The target was a helix-turn-helix domain protein from Planctomycetia.

Target sequence: MTPTRPRRPILADPASTRPAIPPEAPHGIEPMLSIADLARVLAVSRRLIERERAAGRLPRPDLQMGRCPRWRAETIRRWIETGGRA

Starting nanobody, numbered sequentially along the chain: QVQLQQSGGGLVQAGGSLRLSCAASGRTSSVNVVGWFRQAPGKEREFVGGIYILIDFITYADSVRGRFTISRDDAKATVYLQMNSLKPEDTAVYYCATKLRGGYRLRVENFSIWGQGTQVTVSS

The two are predicted to dock like this:
């Protein structure tokens, strides 16, 4: 539960205009996007992201932590550029 | 719960520049993707460019790449389309859009919230 998440209006609050990607962890692990992060960055429901993944239409995760897939933002940018272009 | 108000546009000579604005109001924290589209008379609405705000990724249609630039002002909850080196074929009504439904691709049918449109006319 994250009761403070609605507190960050991205466009109206300069203090919260930063990307969804968390800062680099102290152990040198590159920040990764979860399924929930993808839903936020793509502005769609989590259900839609999960449906697209089951259908094989998302890029392969860069990391699989058990049942928790993770994507680098760079992977998502490349995928959008190649698959989402008009 | 989100509204988009467009401004800018007008008449300009070929080679000129214009900046369009797309100001969001209401629940602006949910505006994470904005697309720009245009519709010339007798033609279908076509993609111009878009921004995925949370990953700071901007993409353009090939016909405008290098001439148009998308930017934003988060304090004003506004996304801009800077149009340079305008050509007569850029004449169209320009629309901004947000709130993807049914798909994550920047296609007309996937956006559910639209600005009211602004006319851009480029004369020879």
């Amino acid at each position: 539960m994250t009761p403070t998440r609605p507190r960050r209006p991205i466009l109206a609050d300069p203090a919260s205009t930063r990307p969804a990607i968390p800062p680099e962890a102290p152990h040198g692990i590159e920040p990764m996007l979860s399924i929930a992060d993808l839903a936020r960055v793509l502005a769609v429901s989590r259900r839609l992201i999960e449906r697209e993944r089951a259908a094989g239409r998302l890029p392969r995760p860069d990391l699989q932590m058990g049942r928790c897939p993770r994507w680098r933002a760079e992977t998502i940018r490349r995928w959008i550029e190649t698959g989402g272009r008009a | 719960q989100v509204q988009l108000q467009q401004s800018g546009g007008g008449l300009v000579q070929a080679g000129g520049s214009l900046r369009l604005s797309c100001a969001a109001s209401g629940r602006t924290s949910s505006v994470n993707v904005v697309g720009w589209f245009r519709q010339a008379p007798g033609k279908e609405r076509e993609f111009v460019g878009g921004i995925y705000i949370l990953i700071d990724f901007i993409t353009y249609a090939d016909s405008v790449r290098g001439r148009f630039t998308i930017s934003r002002d988060d304090a004003k909850a506004t996304v801009y389309l800077q149009m340079n080196s305008l050509k007569p074929e850029d004449t169209a009504v320009y629309y901004c859009a947000t709130k993807l439904r049914g798909g994550y691709r920047l296609r007309v049918e996937n956006f559910s919230i639209w600005g009211q449109g602004t006319q851009v006319t480029v004369s020879s």

All structures and outcomes described here were computed, and none was measured experimentally.

The first variant carried p.Leu54Phe in the nanobody's CDR2, where leucine lay against target Ile10, Ala20, Arg40 and Val41. The prediction was that, if tested, it should come out behind the starting design. No reliable binding pose emerged. A rigid aromatic ring may have fitted this spot less well than a branched aliphatic chain.

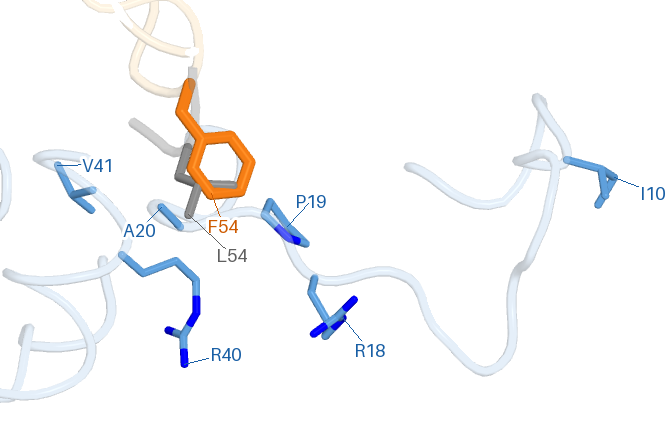
Position of p.Leu54Phe near target Ile10, Ala20, Arg40 and Val41, with the old side chain gray, the new one orange and target residues blue. The close-ups each come from a single predicted structure, whose polar contacts are dashed; a bond that most other predictions lack is treated as absent in the text.

The next variant combined p.Asn32Met, p.Val33Ile, p.Leu54Met and p.Arg105Met. Asn32 and Arg105 had hydrogen-bonded to the target backbone at Arg40 and Gly83, respectively, Val33 had touched target Ala43, and Leu54 had sat as above. Predicted affinity sank below that of the starting design. The complex could not be modelled with confidence. Methionine cannot replace those side-chain hydrogen bonds, but no single mutation could be blamed.

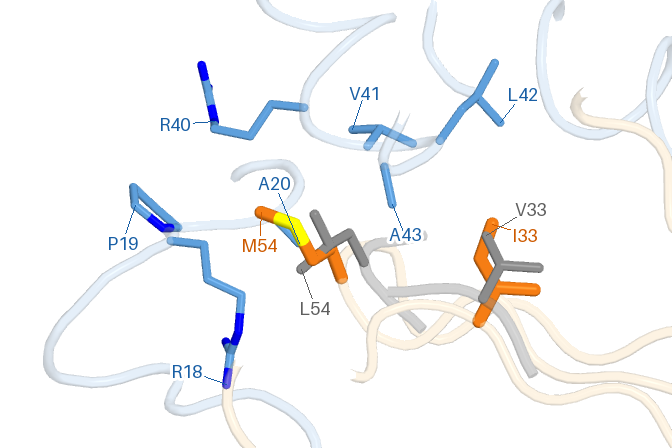
Mutations p.Leu54Met and p.Val33Ile near target Arg40, Val41, Leu42 and Ala43.

In CDR3, p.Leu106Ile changed a residue with no consistent target contact. The modelled complex was about equally stable. Isoleucine made no lasting contact either, which probably explained the indifference.

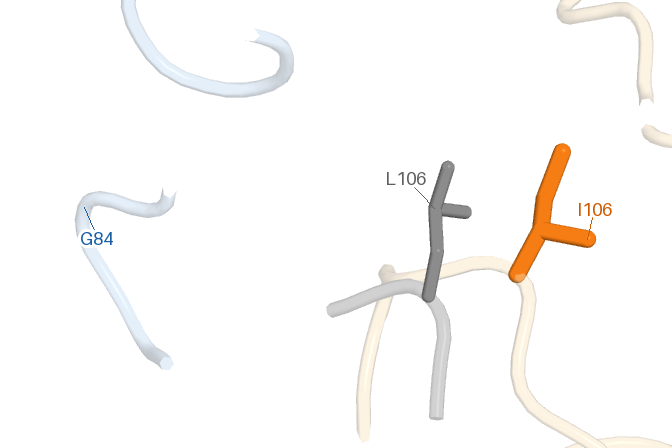
Mutation p.Leu106Ile with target Gly84.

Mutation p.Ile55Gln replaced a CDR2 residue that rested on target Val41 and hydrogen-bonded through its backbone to target Arg77. The computed binding call was a large loss. No dependable pose was found. Glutamine retains the backbone groups, so the likelier problem was a polar amide where Val41 needed a hydrophobic partner.

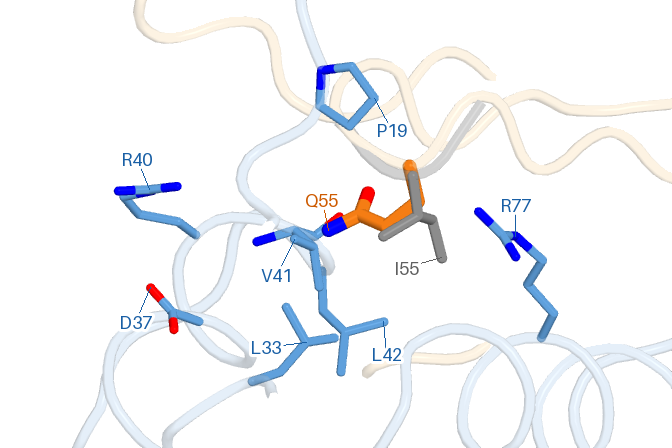
Mutation p.Ile55Gln, laid onto the earlier design's pose, near target Val41, Leu42 and Arg77.

Next came p.Asn32Trp, p.Phe57His, p.Gly103Ala and p.Tyr104Trp together. Asn32 had bonded to the target's Arg40 backbone, and Phe57 had lain on target Arg77, Ile80 and Glu81. Gly103 had grazed target Val44 and Leu48, while Tyr104 had contacted target Leu42, Glu52 and Trp79. After these mutations, the binder was predicted to bind tighter, and all were carried forward.

In a shifted pose, Trp32 met target Ala12, Arg40 and Ala43, Ala103 remained peripheral, and Trp104 covered target Leu42, Trp79 and Gly84. His57 kept the phenylalanine's neighbours and added a hydrogen bond to target Glu81, as did binder Thr59. Polar partners for that carboxylate and a broader ring on the hydrophobic patch plausibly helped, though their contributions could not be separated.

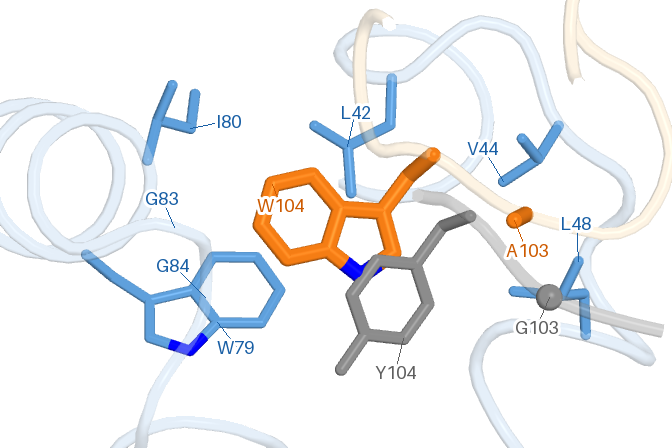
Mutations p.Tyr104Trp and p.Gly103Ala near target Leu42, Val44, Leu48, Trp79 and Gly84.

On that background, p.Tyr52Leu, p.Leu54Tyr, p.Leu100Val and p.Arg105His were combined. Tyr52 had been seated on target Leu42 and Ile80, Leu54 on Arg40 and Val41, and Leu100 on Val44, while Arg105 had skimmed Gly83 and Gly84. The model suggested that this binder may well bind far less avidly than the best design so far, and it gave no trustworthy pose. Losing the ring at 52 or adding one at 54 could each have spoiled the fit.

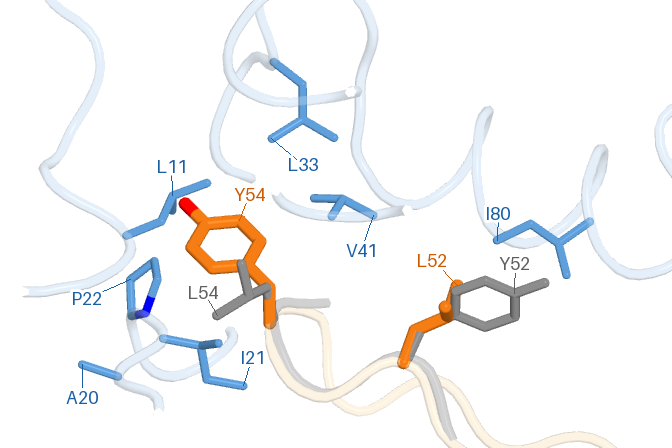
Mutations p.Leu54Tyr and p.Tyr52Leu, laid onto the earlier design's pose, near target Leu33, Val41 and Ile80.

Mutation p.Trp32Lys altered the CDR1 residue lying against target Ala12, Arg40 and Ala43. If tested, this variant was expected to come out far ahead, and it became the best design so far. Lys32 only brushed target Arg40, Val41 and Ala43, but the pose moved and binder Lys99 gained hydrogen bonds to the backbone of target Leu42 and Ala43. Removing the bulky indole may have let CDR3 settle against this stretch, where a helix gives way to a loop.

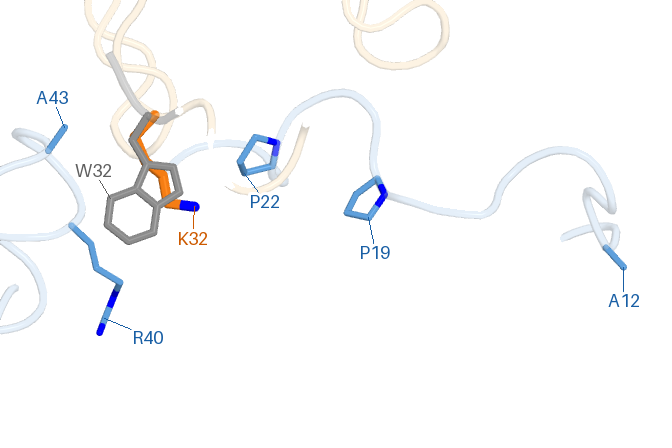
Mutation p.Trp32Lys near target Ala12, Arg40 and Ala43.

Mutations p.Leu54Asn and p.Leu100Thr followed. Leu54 had leaned on target Arg40 and Val41, and Leu100 had only just reached target Ala43. Predicted affinity fell far below that of the best design so far. Asn54 retained only Val41, and Thr100 stayed marginal. As the pose shifted, binder Lys32 settled on target Arg40 and Lys99 lost its bond to target Leu42. Reduced hydrophobic packing at 54 was a plausible cause, though it was not isolated.

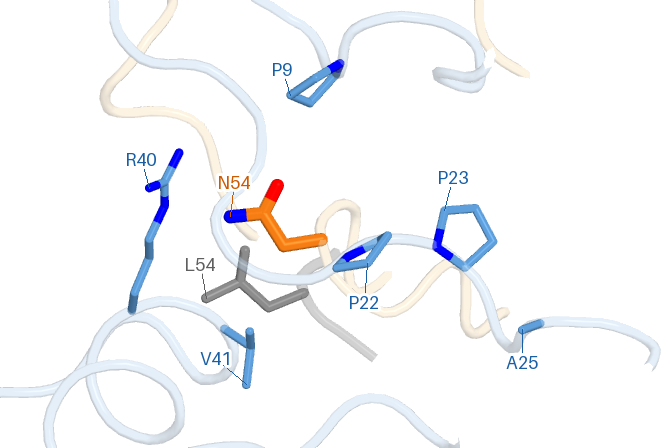
Mutation p.Leu54Asn near target Pro22, Arg40 and Val41.

Another variant paired p.Lys32Trp with p.Tyr52Met. Lys32 had lightly touched target Arg40, Val41 and Ala43, and Tyr52 had covered target Leu42 and Ile80. The modelled complex was much less stable. Met52 kept the tyrosine's partners, and Trp32 met target Pro9 and Arg40. The repositioned binder gained contact with target Leu11 but lost the bonds from its Thr59 to Glu81 and its Lys99 to Leu42. Restoring tryptophan undid the previous gain and could have explained much of the drop, leaving methionine's effect uncertain.

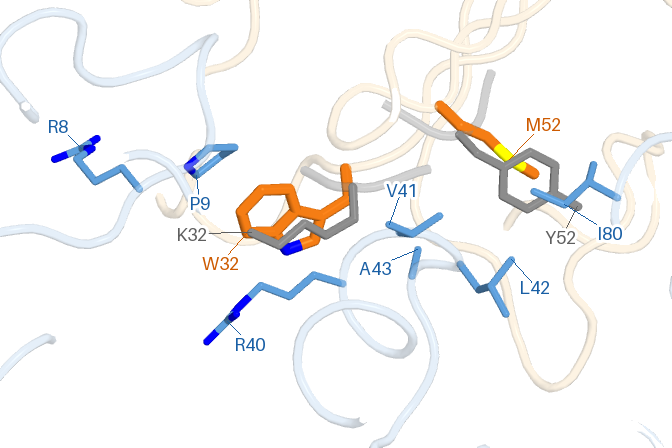
Mutations p.Lys32Trp and p.Tyr52Met near target Pro9, Arg40, Leu42 and Ile80.

Mutations p.Val31Thr and p.Arg101Phe involved a valine with no regular target contact and an arginine at the fringe of target Ala43 and Ser45. The computed binding call was essentially no change, and neither was kept. Thr31 reached target Leu11, while Phe101 merely grazed Ala43. In the altered pose, binder Lys32 lay on target Arg40 and Lys99 lost its Leu42 bond. These small changes may have cancelled or simply mattered little.

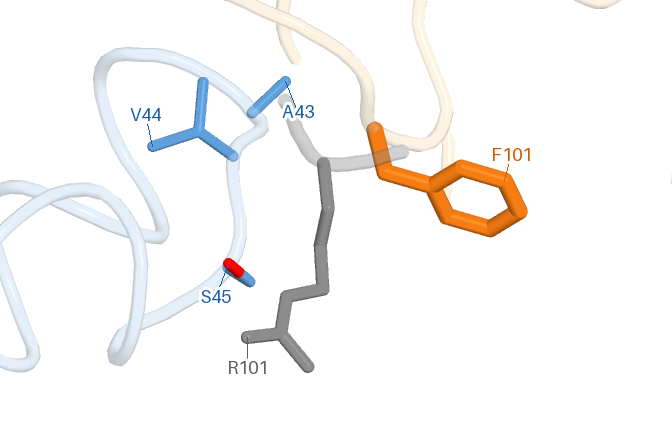
Mutation p.Arg101Phe near target Ala43, Val44 and Ser45.

Next, p.Lys32Ala was joined by p.Ala103Gly. Lys32 had made glancing contact with target Arg40, Val41 and Ala43, and Ala103 with target Val44 and Leu48. After these mutations, the binder was predicted to bind tighter, making it the best design so far. Both new residues kept those faint contacts, while the pose shifted and binder Lys99 lost its bond to target Leu42. The contacts did not explain the gain. Less bulk or the removal of positive charge near Arg40 might have helped, but so might the restored glycine.

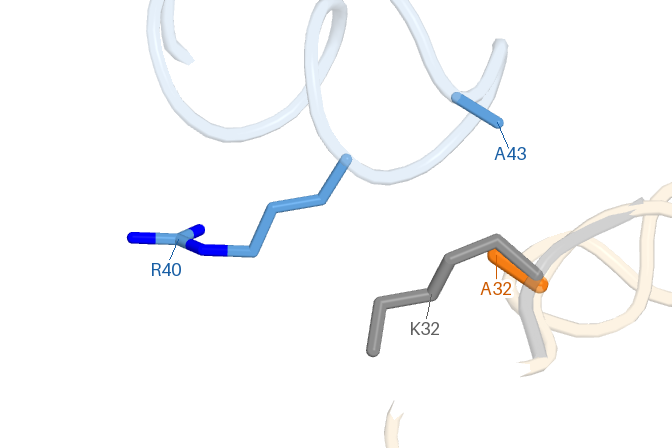
Mutation p.Lys32Ala, with the old binder laid onto the new pose, near target Arg40 and Ala43.

Mutation p.Val33Leu lengthened a CDR1 side chain nestled against target Leu42 and Ala43. With it, the binder was expected to bind less avidly than the best design so far. Leu33 held only Ala43. Binder Leu100 gained target Val44, but Lys99 lost its hydrogen bond and packing with target Ala43, and Trp104 left target Leu42. The larger residue seemed to have pushed the binder off its seat.

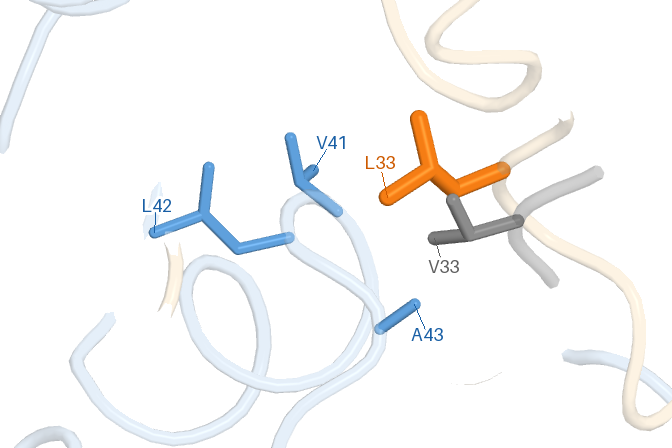
Mutation p.Val33Leu near target Val41, Leu42 and Ala43.

Mutations p.Tyr52Phe and p.Leu54Asn changed the residues covering target Leu42 and Ile80, and target Arg40 and Val41, respectively. If tested, this variant was predicted to come out far behind the best design so far. Phe52 kept the same partners, and Asn54 touched Val41 and hydrogen-bonded to the Arg40 backbone. The pose moved, however, and binder Lys99 let go of target Ala43. The new bond apparently could not replace leucine's packing, although the missing tyrosine hydroxyl may also have mattered.

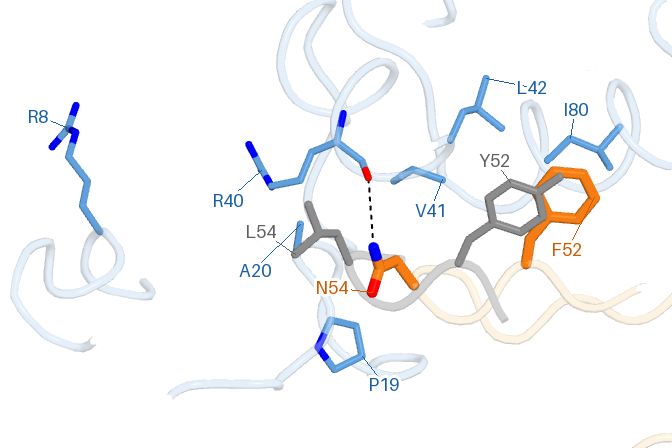
Mutations p.Leu54Asn and p.Tyr52Phe near target Arg40, Val41, Leu42 and Ile80.

Mutation p.Thr59Ser trimmed a CDR2 residue that hydrogen-bonded to target Glu81. Predicted affinity stayed about level with the best design so far, which retained threonine. Serine made the same bond, suggesting that the hydroxyl mattered more than the methyl group.

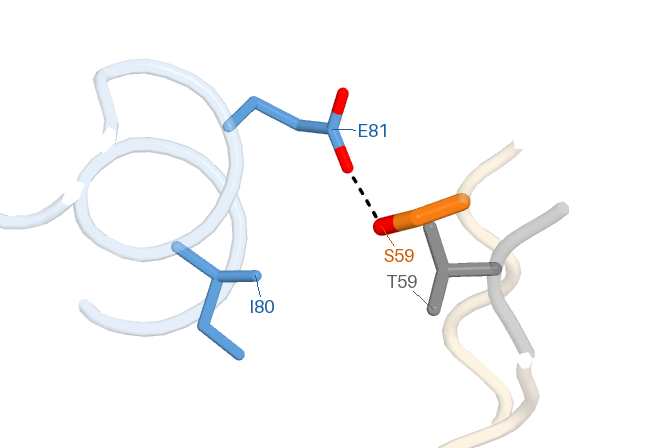
Mutation p.Thr59Ser near target Ile80 and Glu81.

Then p.Ser29Asn, p.Leu54Gln, p.Ile58Pro and p.Thr59Ser were combined. Ser29 had skimmed target Arg8, and Leu54 had rested on target Arg40 and Val41. Ile58 had brushed target Glu81, to which Thr59 was bonded. The computed complex was far less stable.

Gln54 moved to target Ala20, and Pro58 and Ser59 made no lasting contact. Binder Thr28 and Asn29 bonded to the backbone of target Ile10, and Val31 reached target Leu11. Meanwhile, binder Val33 lost target Leu42, and Ile55 lost target Ala73 and its bond to Arg77. Since serine alone had been tolerated, the polar glutamine or proline's backbone constraint seemed likelier to have dislodged CDR2.

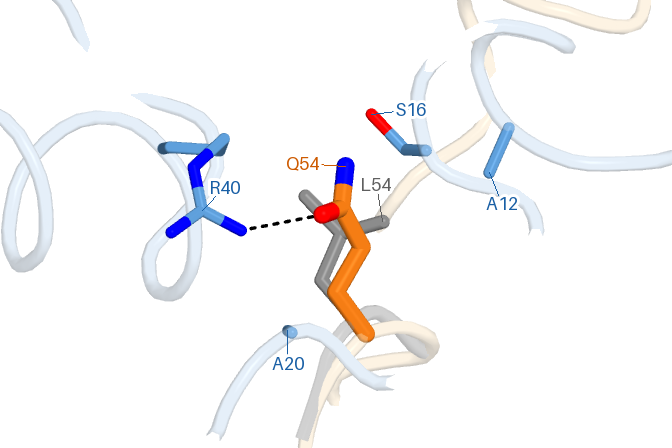
Mutation p.Leu54Gln, with the old binder laid onto the new pose, near target Ala12, Ala20 and Arg40.

Mutation p.Ile58Leu exchanged a residue at the edge of target Glu81. The predicted binding call was about no change, so it was not kept. Leucine was just as peripheral, and a new contact between binder Val31 and target Leu11 seemed to add little.

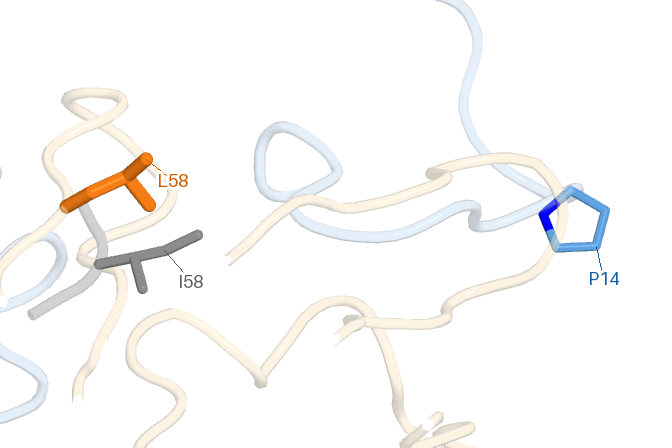
Mutation p.Ile58Leu with target Pro14.

The best design overall carried p.Asn32Ala, p.Phe57His and p.Tyr104Trp relative to the start. It was predicted to bind far better, with a confidently modelled interface.

Final sequence: QVQLQQSGGGLVQAGGSLRLSCAASGRTSSVAVVGWFRQAPGKEREFVGGIYILIDHITYADSVRGRFTISRDDAKATVYLQMNSLKPEDTAVYYCATKLRGGWRLRVENFSIWGQGTQVTVSS

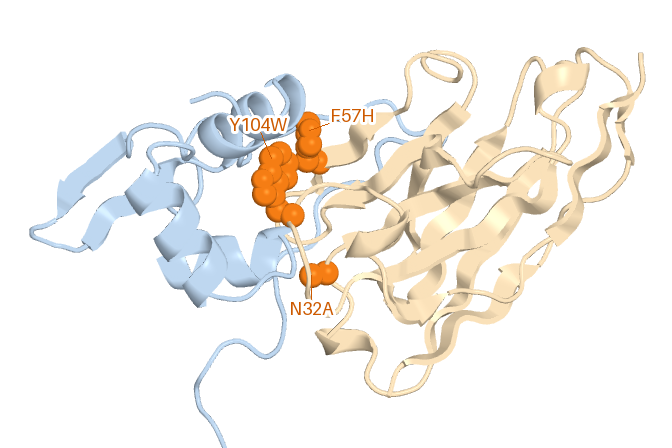
The final complex, with the target pale blue, the binder pale orange and side chains that differ from the start as orange spheres.

The predictions favored hydrophobic cover for the target's helical Val41, Leu42, Trp79 and Ile80. Binder Leu54 and Ile55 supplied aliphatic packing on Val41, Tyr52 and Trp104 placed rings on Leu42 and Ile80, with Trp104 also reaching Trp79, and a compact Val33 fitted against Leu42 and Ala43. Around this core, they favored hydrogen-bond partners: binder His57 and a hydroxyl at 59 for target Glu81, the Ile55 backbone for target Arg77, and Lys99 and Arg105 for the target backbone at Ala43 and Gly83. Position 32 did best with alanine, in a design that also had glycine at 103.

The predictions argued against tryptophan at 32, leucine at 33 and glutamine at 55. Every variant replacing Leu54 fared worse, as did every one replacing Tyr52, although the latter was never changed alone. Conservative swaps at 58 and 106, and extra contact with target Leu11, brought no clear predicted benefit.